# A minibinder against the anti-sigma-28 factor FlgM C-terminal domain-containing protein

The target was an anti-sigma-28 factor FlgM C-terminal domain-containing protein, or possibly one domain of it. Its site was mostly helical, combining aliphatic side chains with acidic and other polar ones.

Target sequence: MIYQHRKENAMAKLTIEDASRIAKETFKDSIPHIENSLNDVLKDSPIDIEVKQAILNSVIAGHKFSVDTTVALLAQLVNALQD

Starting minibinder, 94 residues: MSKEKKLIKKLLAKAMKKTADTKKKNGKVSKDDIIKIAKELRDEFEEIAGKEEPVTPFQLFKAFSFFYNSVRFFSAFPAEQLEALAERLEKFLN

Structure prediction before any mutation:
Amino acid sequence: MIYQHRKENAMAKLTIEDASRIAKETFKDSIPHIENSLNDVLKDSPIDIEVKQAILNSVIAGHKFSVDTTVALLAQLVNALQD
Amino acid sequence: MSKEKKLIKKLLAKAMKKTADTKKKNGKVSKDDIIKIAKELRDEFEEIAGKEEPVTPFQLFKAFSFFYNSVRFFSAFPAEQLEALAERLEKFLN
């Protein structure tokens, strides 16, 4: 963790650099858990296996964008709440 | 604010609190902790949103994904900051 010398212990606003770092870490950590969650949801579905695979591939292909979007929105929310 | 947006923001405040509680109890938030919290929030989303119309399997996946990413994001914050942010968010919802 990069040392952050802040005026007070907890209330500094997040930078774009902070959000990018968190997004990269979140992306790396989340893939196997997202796949497992999707498989759990689809396991009892009568959907054809080829369609299940297409859904899974599409979700994985879009996952980085989803993480980046989520982190950007959450960083904006956190900064707004600190004002 | 739509009912769905209000529900999501309410559950985000809970995500902050649950993450803070986990940090206080365990010193950190493990991957297993993130999964557990995300599943709890997804289940609460289904319980509340499902009263109006059934929640589809894809919607459940999207809820889990969103809450996992949210809890992972919050795990980078000190517990005391998460508690303060959760209180502020709850005040905006009331």

Every structure and binding effect described here was computed rather than measured. Each mutant carried one replacement in the working design, the best binder up to that point.

## Phenylalanine in place of Leu85

Leu85, in binder helix 4, lay against the target's Val78 and Leu81. With phenylalanine there, recognition was predicted to continue essentially unaltered, and leucine stayed. The mutant could not be placed reliably, so its contacts remained unknown.

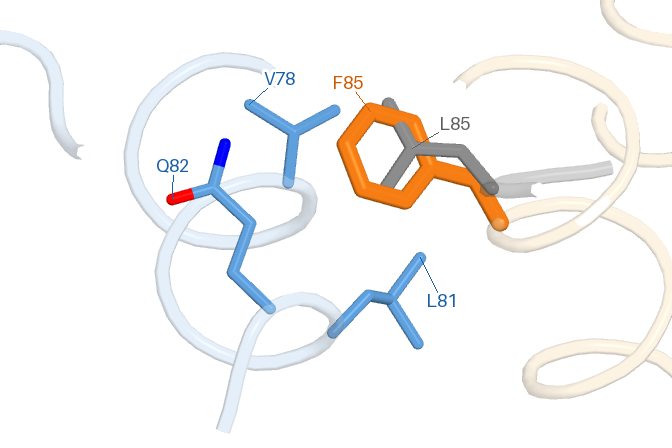
Phenylalanine (orange) in place of Leu85 (gray), with target Val78, Leu81 and Gln82 (blue). Here and below, any dashes link polar atoms that lie close in one sampled model; some don't hold up in repeat predictions, and the text doesn't count them.

## Tyrosine in place of Phe64

Phe64, in binder helix 3, touched the target's Ile34 and Ser37. The tyrosine mutant showed no clear change in computed affinity and was set aside. Its ring kept only Ser37, suggesting that the Ile34 contact was dispensable here.

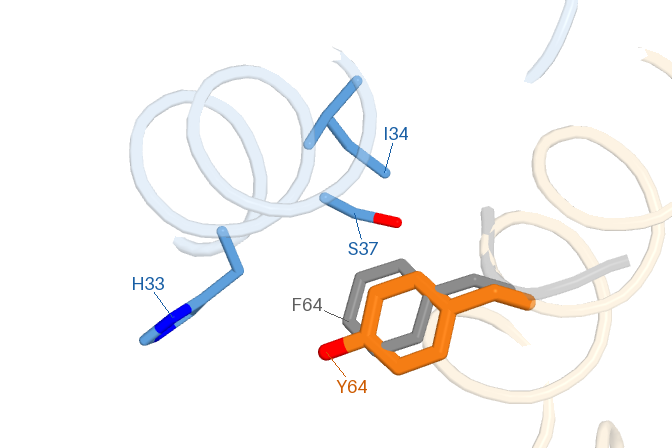
Tyrosine in place of Phe64, with target His33, Ile34 and Ser37.

## Threonine in place of Ser70

Ser70, in binder helix 3, grazed the target's Thr70 and Leu74. Set against the working design, the threonine mutant was indistinguishable in predicted binding, and serine stayed. Threonine settled against Leu74 while the binder's Leu12 left it, perhaps an even trade.

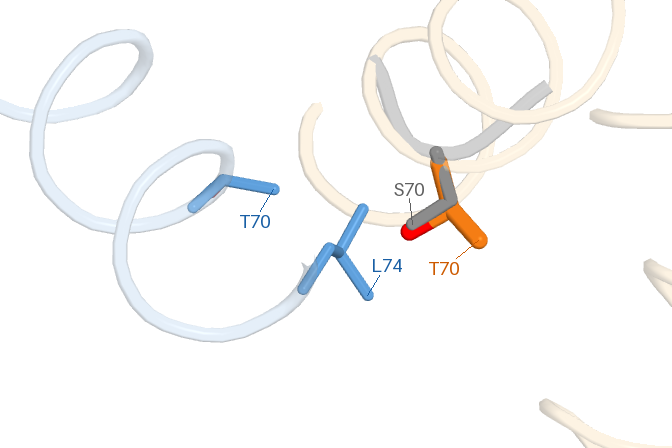
Threonine in place of Ser70, with target Thr70 and Leu74.

## Isoleucine in place of Lys31

Lys31, in binder helix 2, formed a salt bridge with the target's Asp29. Given isoleucine, modelled binding rose, and this mutant became the working design.

Isoleucine rested on the target's His33, and covering that ring may have been worth more than the charge pair. Elsewhere, binder Asn69 gained a hydrogen bond to target Ser66, and binder Phe74 met target Leu74. The binder's Ile35 and Tyr68 lost His33, and its Phe61 lost target Ile34.

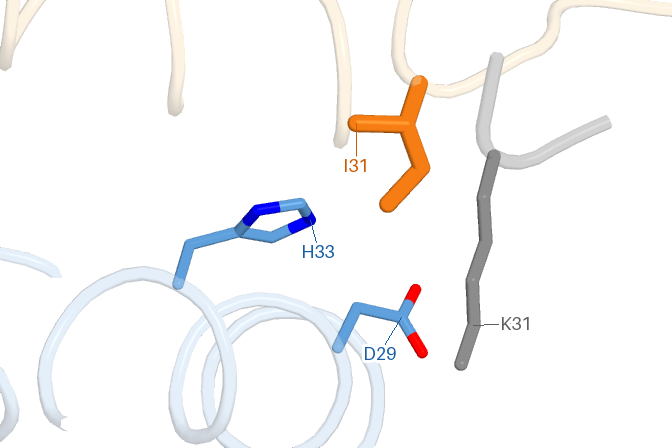
Isoleucine in place of Lys31, with target Asp29 and His33.

## Valine in place of Ile35

Ile35, in binder helix 2, now had no steady partner. Predicted affinity with valine was classed as unaltered, and isoleucine stayed. Valine reached the target's His33 and packing grew elsewhere, but the binder's Asn69 and Phe74 lost their new contacts, possibly cancelling the benefit.

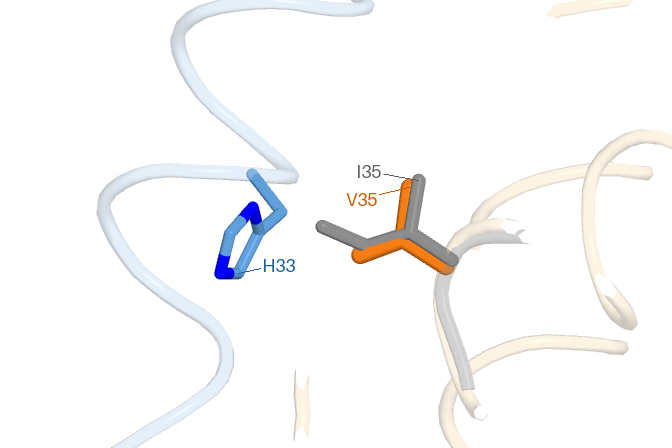
Valine in place of Ile35, with target His33 and the old binder overlaid on the new pose.

## Lysine in place of Arg88

Arg88, in binder helix 4, leaned on the target's Leu81 and hydrogen-bonded to its backbone. With lysine substituted, expected binding was reduced, so arginine stayed. The shorter side chain kept the packing without the bond, although that loss alone need not explain the result.

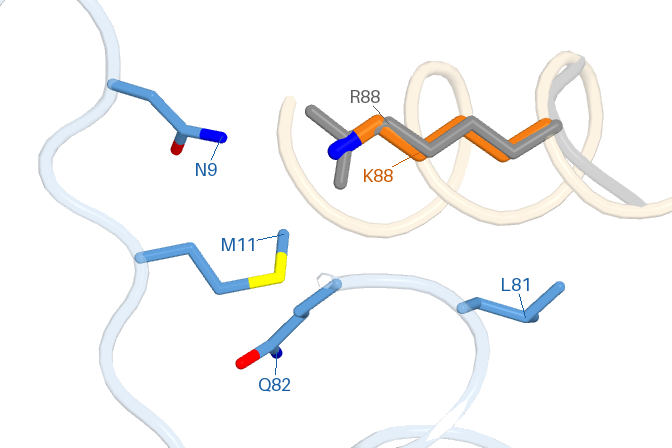
Lysine in place of Arg88, with target Asn9, Met11, Leu81 and Gln82.

## Serine in place of Arg72

Arg72, in binder helix 3, formed salt bridges with the target's Glu25 and Asp29 and touched Thr26. With serine there, recognition was predicted to continue much as before, and arginine was retained. Serine kept only Thr26, while binder Ile35 regained target His33. The bridges apparently contributed little overall, as often happens when water competes for charges.

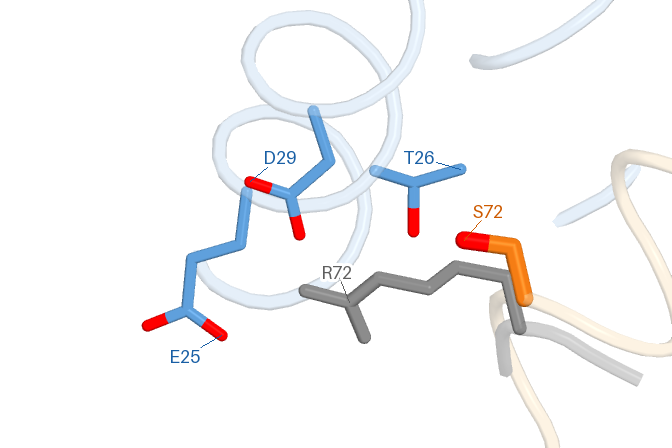
Serine in place of Arg72, with target Glu25, Thr26 and Asp29.

## Proline in place of Phe77

Phe77, in a binder loop, covered the target's Leu14 and Val78. The proline mutant showed a large loss in computed affinity and was discarded. No dependable pose emerged, but proline plausibly removed hydrophobic cover and constrained the loop.

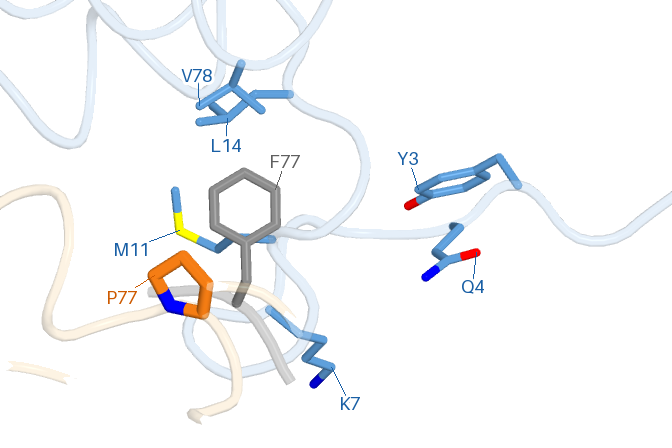
Proline in place of Phe77, with target residues including Met11, Leu14 and Val78.

## Valine in place of Leu85

The binder's Leu85 still touched the target's Val78 and Leu81. Against the working design, the valine mutant's predicted binding was far inferior, and leucine stayed. Its placement was uncertain. Since phenylalanine had been tolerated, valine may have been too short, or its beta-branching unsuited to this helix.

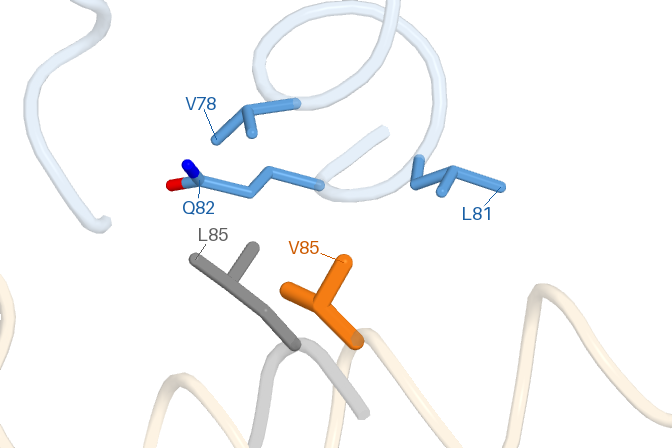
Valine in place of Leu85, with target Val78, Leu81 and Gln82.

## Leucine in place of Ala76

Ala76, in binder helix 3, made no consistent target contact. Given leucine, modelled binding stayed level, and alanine remained. Leucine reached the target's Ile22, and the binder's Phe61 and Tyr68 added packing, perhaps offset by its Asn69 losing the bond to target Ser66.

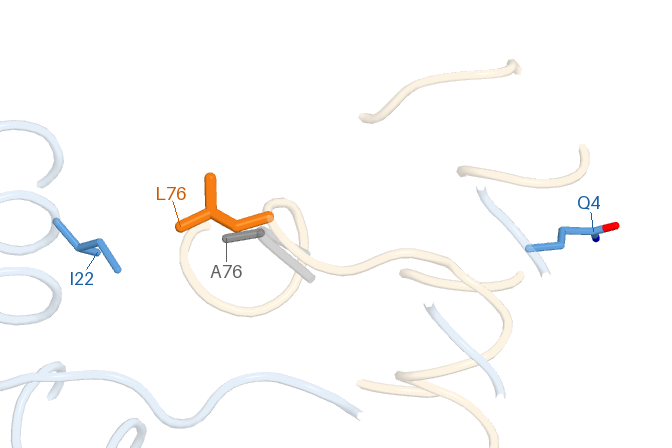
Leucine in place of Ala76, with target Gln4 and Ile22.

## Lysine in place of Arg72

The binder's Arg72 bridged the target's Glu25 and Asp29. Predicted affinity with lysine was compromised, and the mutant was dropped. Lysine touched target Thr26 and paired with Asp29 but lost Glu25. Serine had lost both bridges harmlessly, so these contacts did not explain the decline.

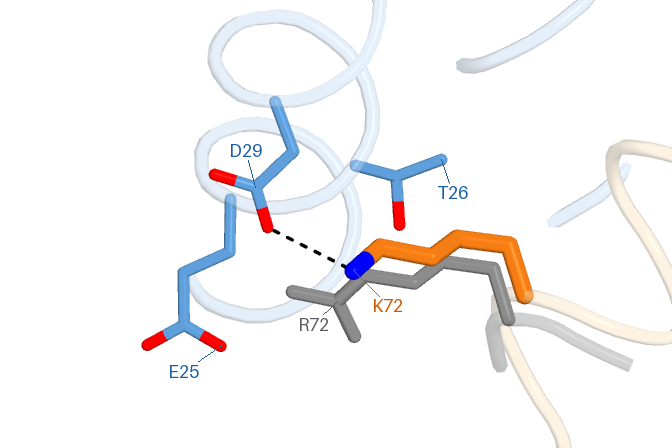
Lysine in place of Arg72, with target Glu25, Thr26 and Asp29.

## Serine in place of Ile31

The binder's Ile31 rested on the target's His33. With serine substituted, binding was expected to weaken, so isoleucine stayed. Serine hydrogen-bonded to His33, while binder Phe73 lost target Leu14. As with lysine, a polar interaction seemed less useful here than nonpolar bulk.

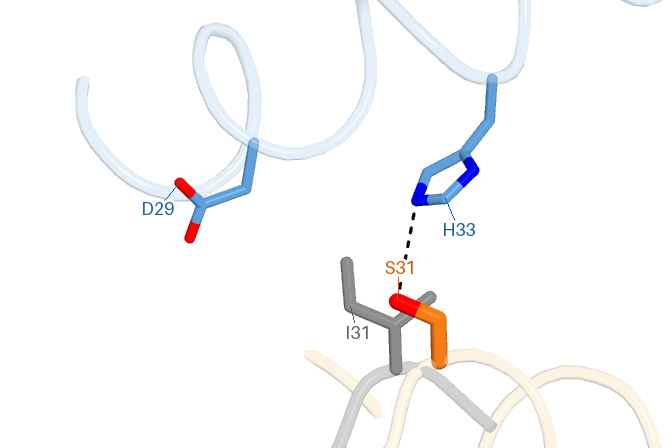
Serine in place of Ile31, with target Asp29 and His33.

## Glutamate in place of Ser65

Ser65, in binder helix 3, only brushed the target's Ser66. With glutamate there, recognition was predicted to improve greatly, and this mutant became the working design.

Glutamate lay against the target's Ile34, His63 and Ser66, hydrogen-bonding to the last two. Its length probably brought the carboxylate to donors that serine could not engage. The binder's Asn69 gave up its bond to Ser66, while its Ile31, Ile35 and Phe61 gained packing.

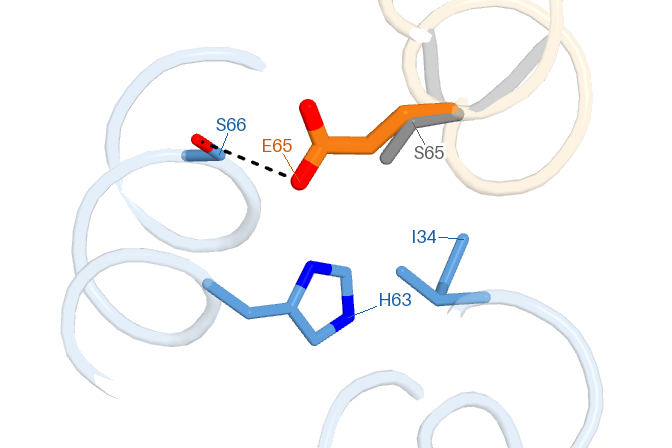
Glutamate in place of Ser65, with target Ile34, His63 and Ser66 and the old binder overlaid on the new pose.

## Lysine in place of Arg88, alongside Glu65

The binder's Arg88 still touched the target's Leu81 and bonded to its backbone. This time the lysine mutant showed no appreciable change in computed affinity, and it was not kept. Lysine preserved both interactions, and binder Phe92 also reached Leu81, which may explain the tolerance.

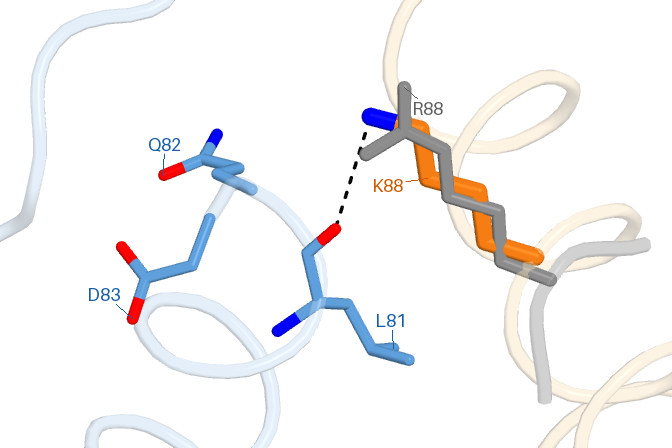
Lysine in place of Arg88, with target Leu81, Gln82 and Asp83.

## Valine in place of Ile35, alongside Glu65

The binder's Ile35 now touched the target's His33. Set against the working design, the valine mutant was superior in predicted binding and took its place.

Valine kept His33, binder Phe64 joined it there, and binder Phe92 met target Leu81. The smaller side chain may have let neighbours settle closer. Because this replacement had earlier been neutral, its benefit apparently depended on Glu65.

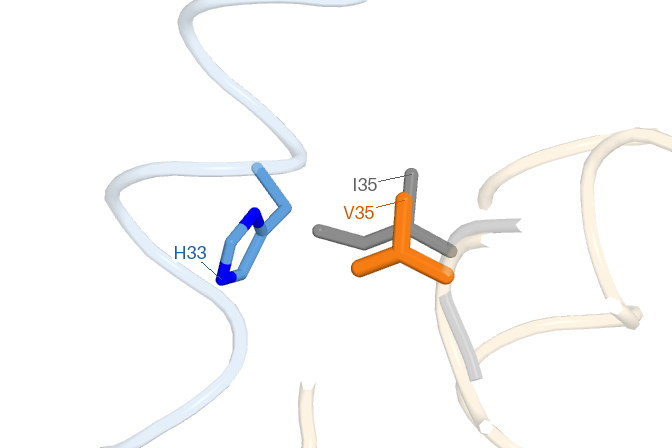
Valine in place of Ile35, with target His33.

## Histidine in place of Tyr68

Tyr68, in binder helix 3, hydrogen-bonded to the backbone and side chain of the target's Asp29 and lay across Ser30 and His33. Given histidine, modelled binding dropped sharply, and tyrosine stayed. Histidine kept only Ser30, and the binder's Ile31, Pro57 and Phe64 also lost contacts. The shorter side chain probably could not match the reach of tyrosine's hydroxyl.

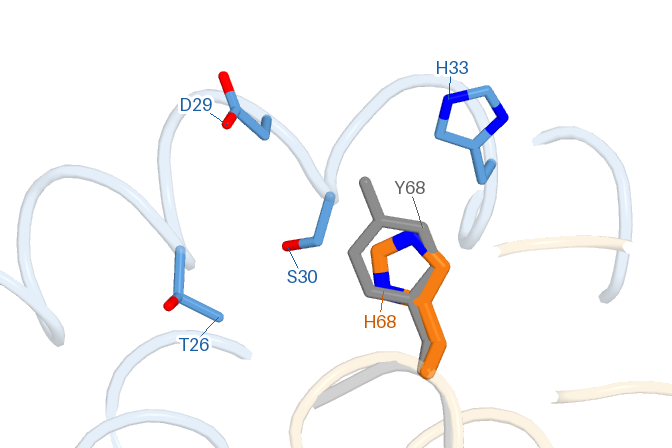
Histidine in place of Tyr68, with target Thr26, Asp29, Ser30 and His33.

## Lysine in place of Arg88, alongside Glu65 and Val35

The binder's Arg88 retained its packing and backbone bond with the target's Leu81. Predicted affinity with lysine was classed as unaltered, and arginine remained. Lysine kept only the packing, suggesting that the bond was dispensable in this background.

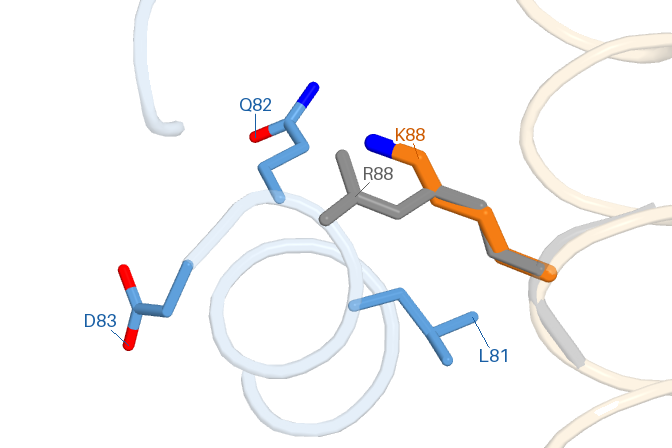
Lysine in place of Arg88, with target Leu81, Gln82 and Asp83.

## The resulting design

The best design carried isoleucine in place of Lys31, valine in place of Ile35 and glutamate in place of Ser65. Its predicted binding was far better than the starting design's, and its interface was modelled confidently.

Final sequence: MSKEKKLIKKLLAKAMKKTADTKKKNGKVSIDDIVKIAKELRDEFEEIAGKEEPVTPFQLFKAFEFFYNSVRFFSAFPAEQLEALAERLEKFLN

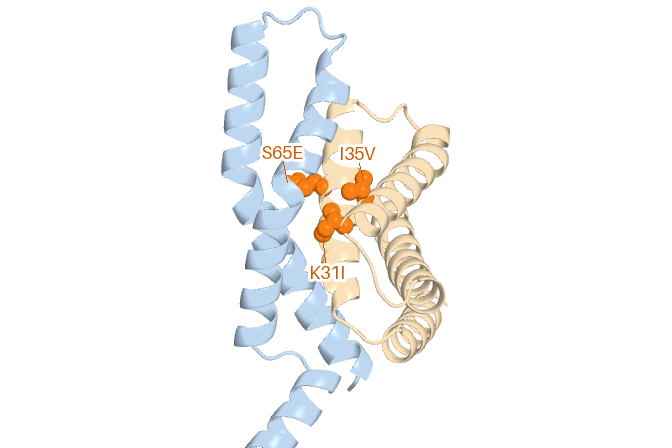
The final complex, with the target pale blue, the binder pale orange and the replaced side chains as orange spheres.

## What this target wanted from a binder

The predictions favored binder glutamate at 65 to reach the target's His63 and Ser66, and tyrosine at 68 to bond with its Asp29. Beside the target's His33 they preferred aliphatic side chains: isoleucine at 31 and, once Glu65 was present, valine at 35.

Over the target's Leu14, Val78 and Leu81, they favored sizeable hydrophobic residues, the binder's Phe77 and Leu85. Its Phe61 and Phe73 also packed broadly, but were never varied. Arginine was a safe choice at 72 and 88, although serine was tolerated at 72, as was lysine at 88 alongside Glu65.

The predictions argued most strongly against histidine at binder position 68, proline at 77 and valine at 85, and also against lysine or serine at 31 and lysine at 72.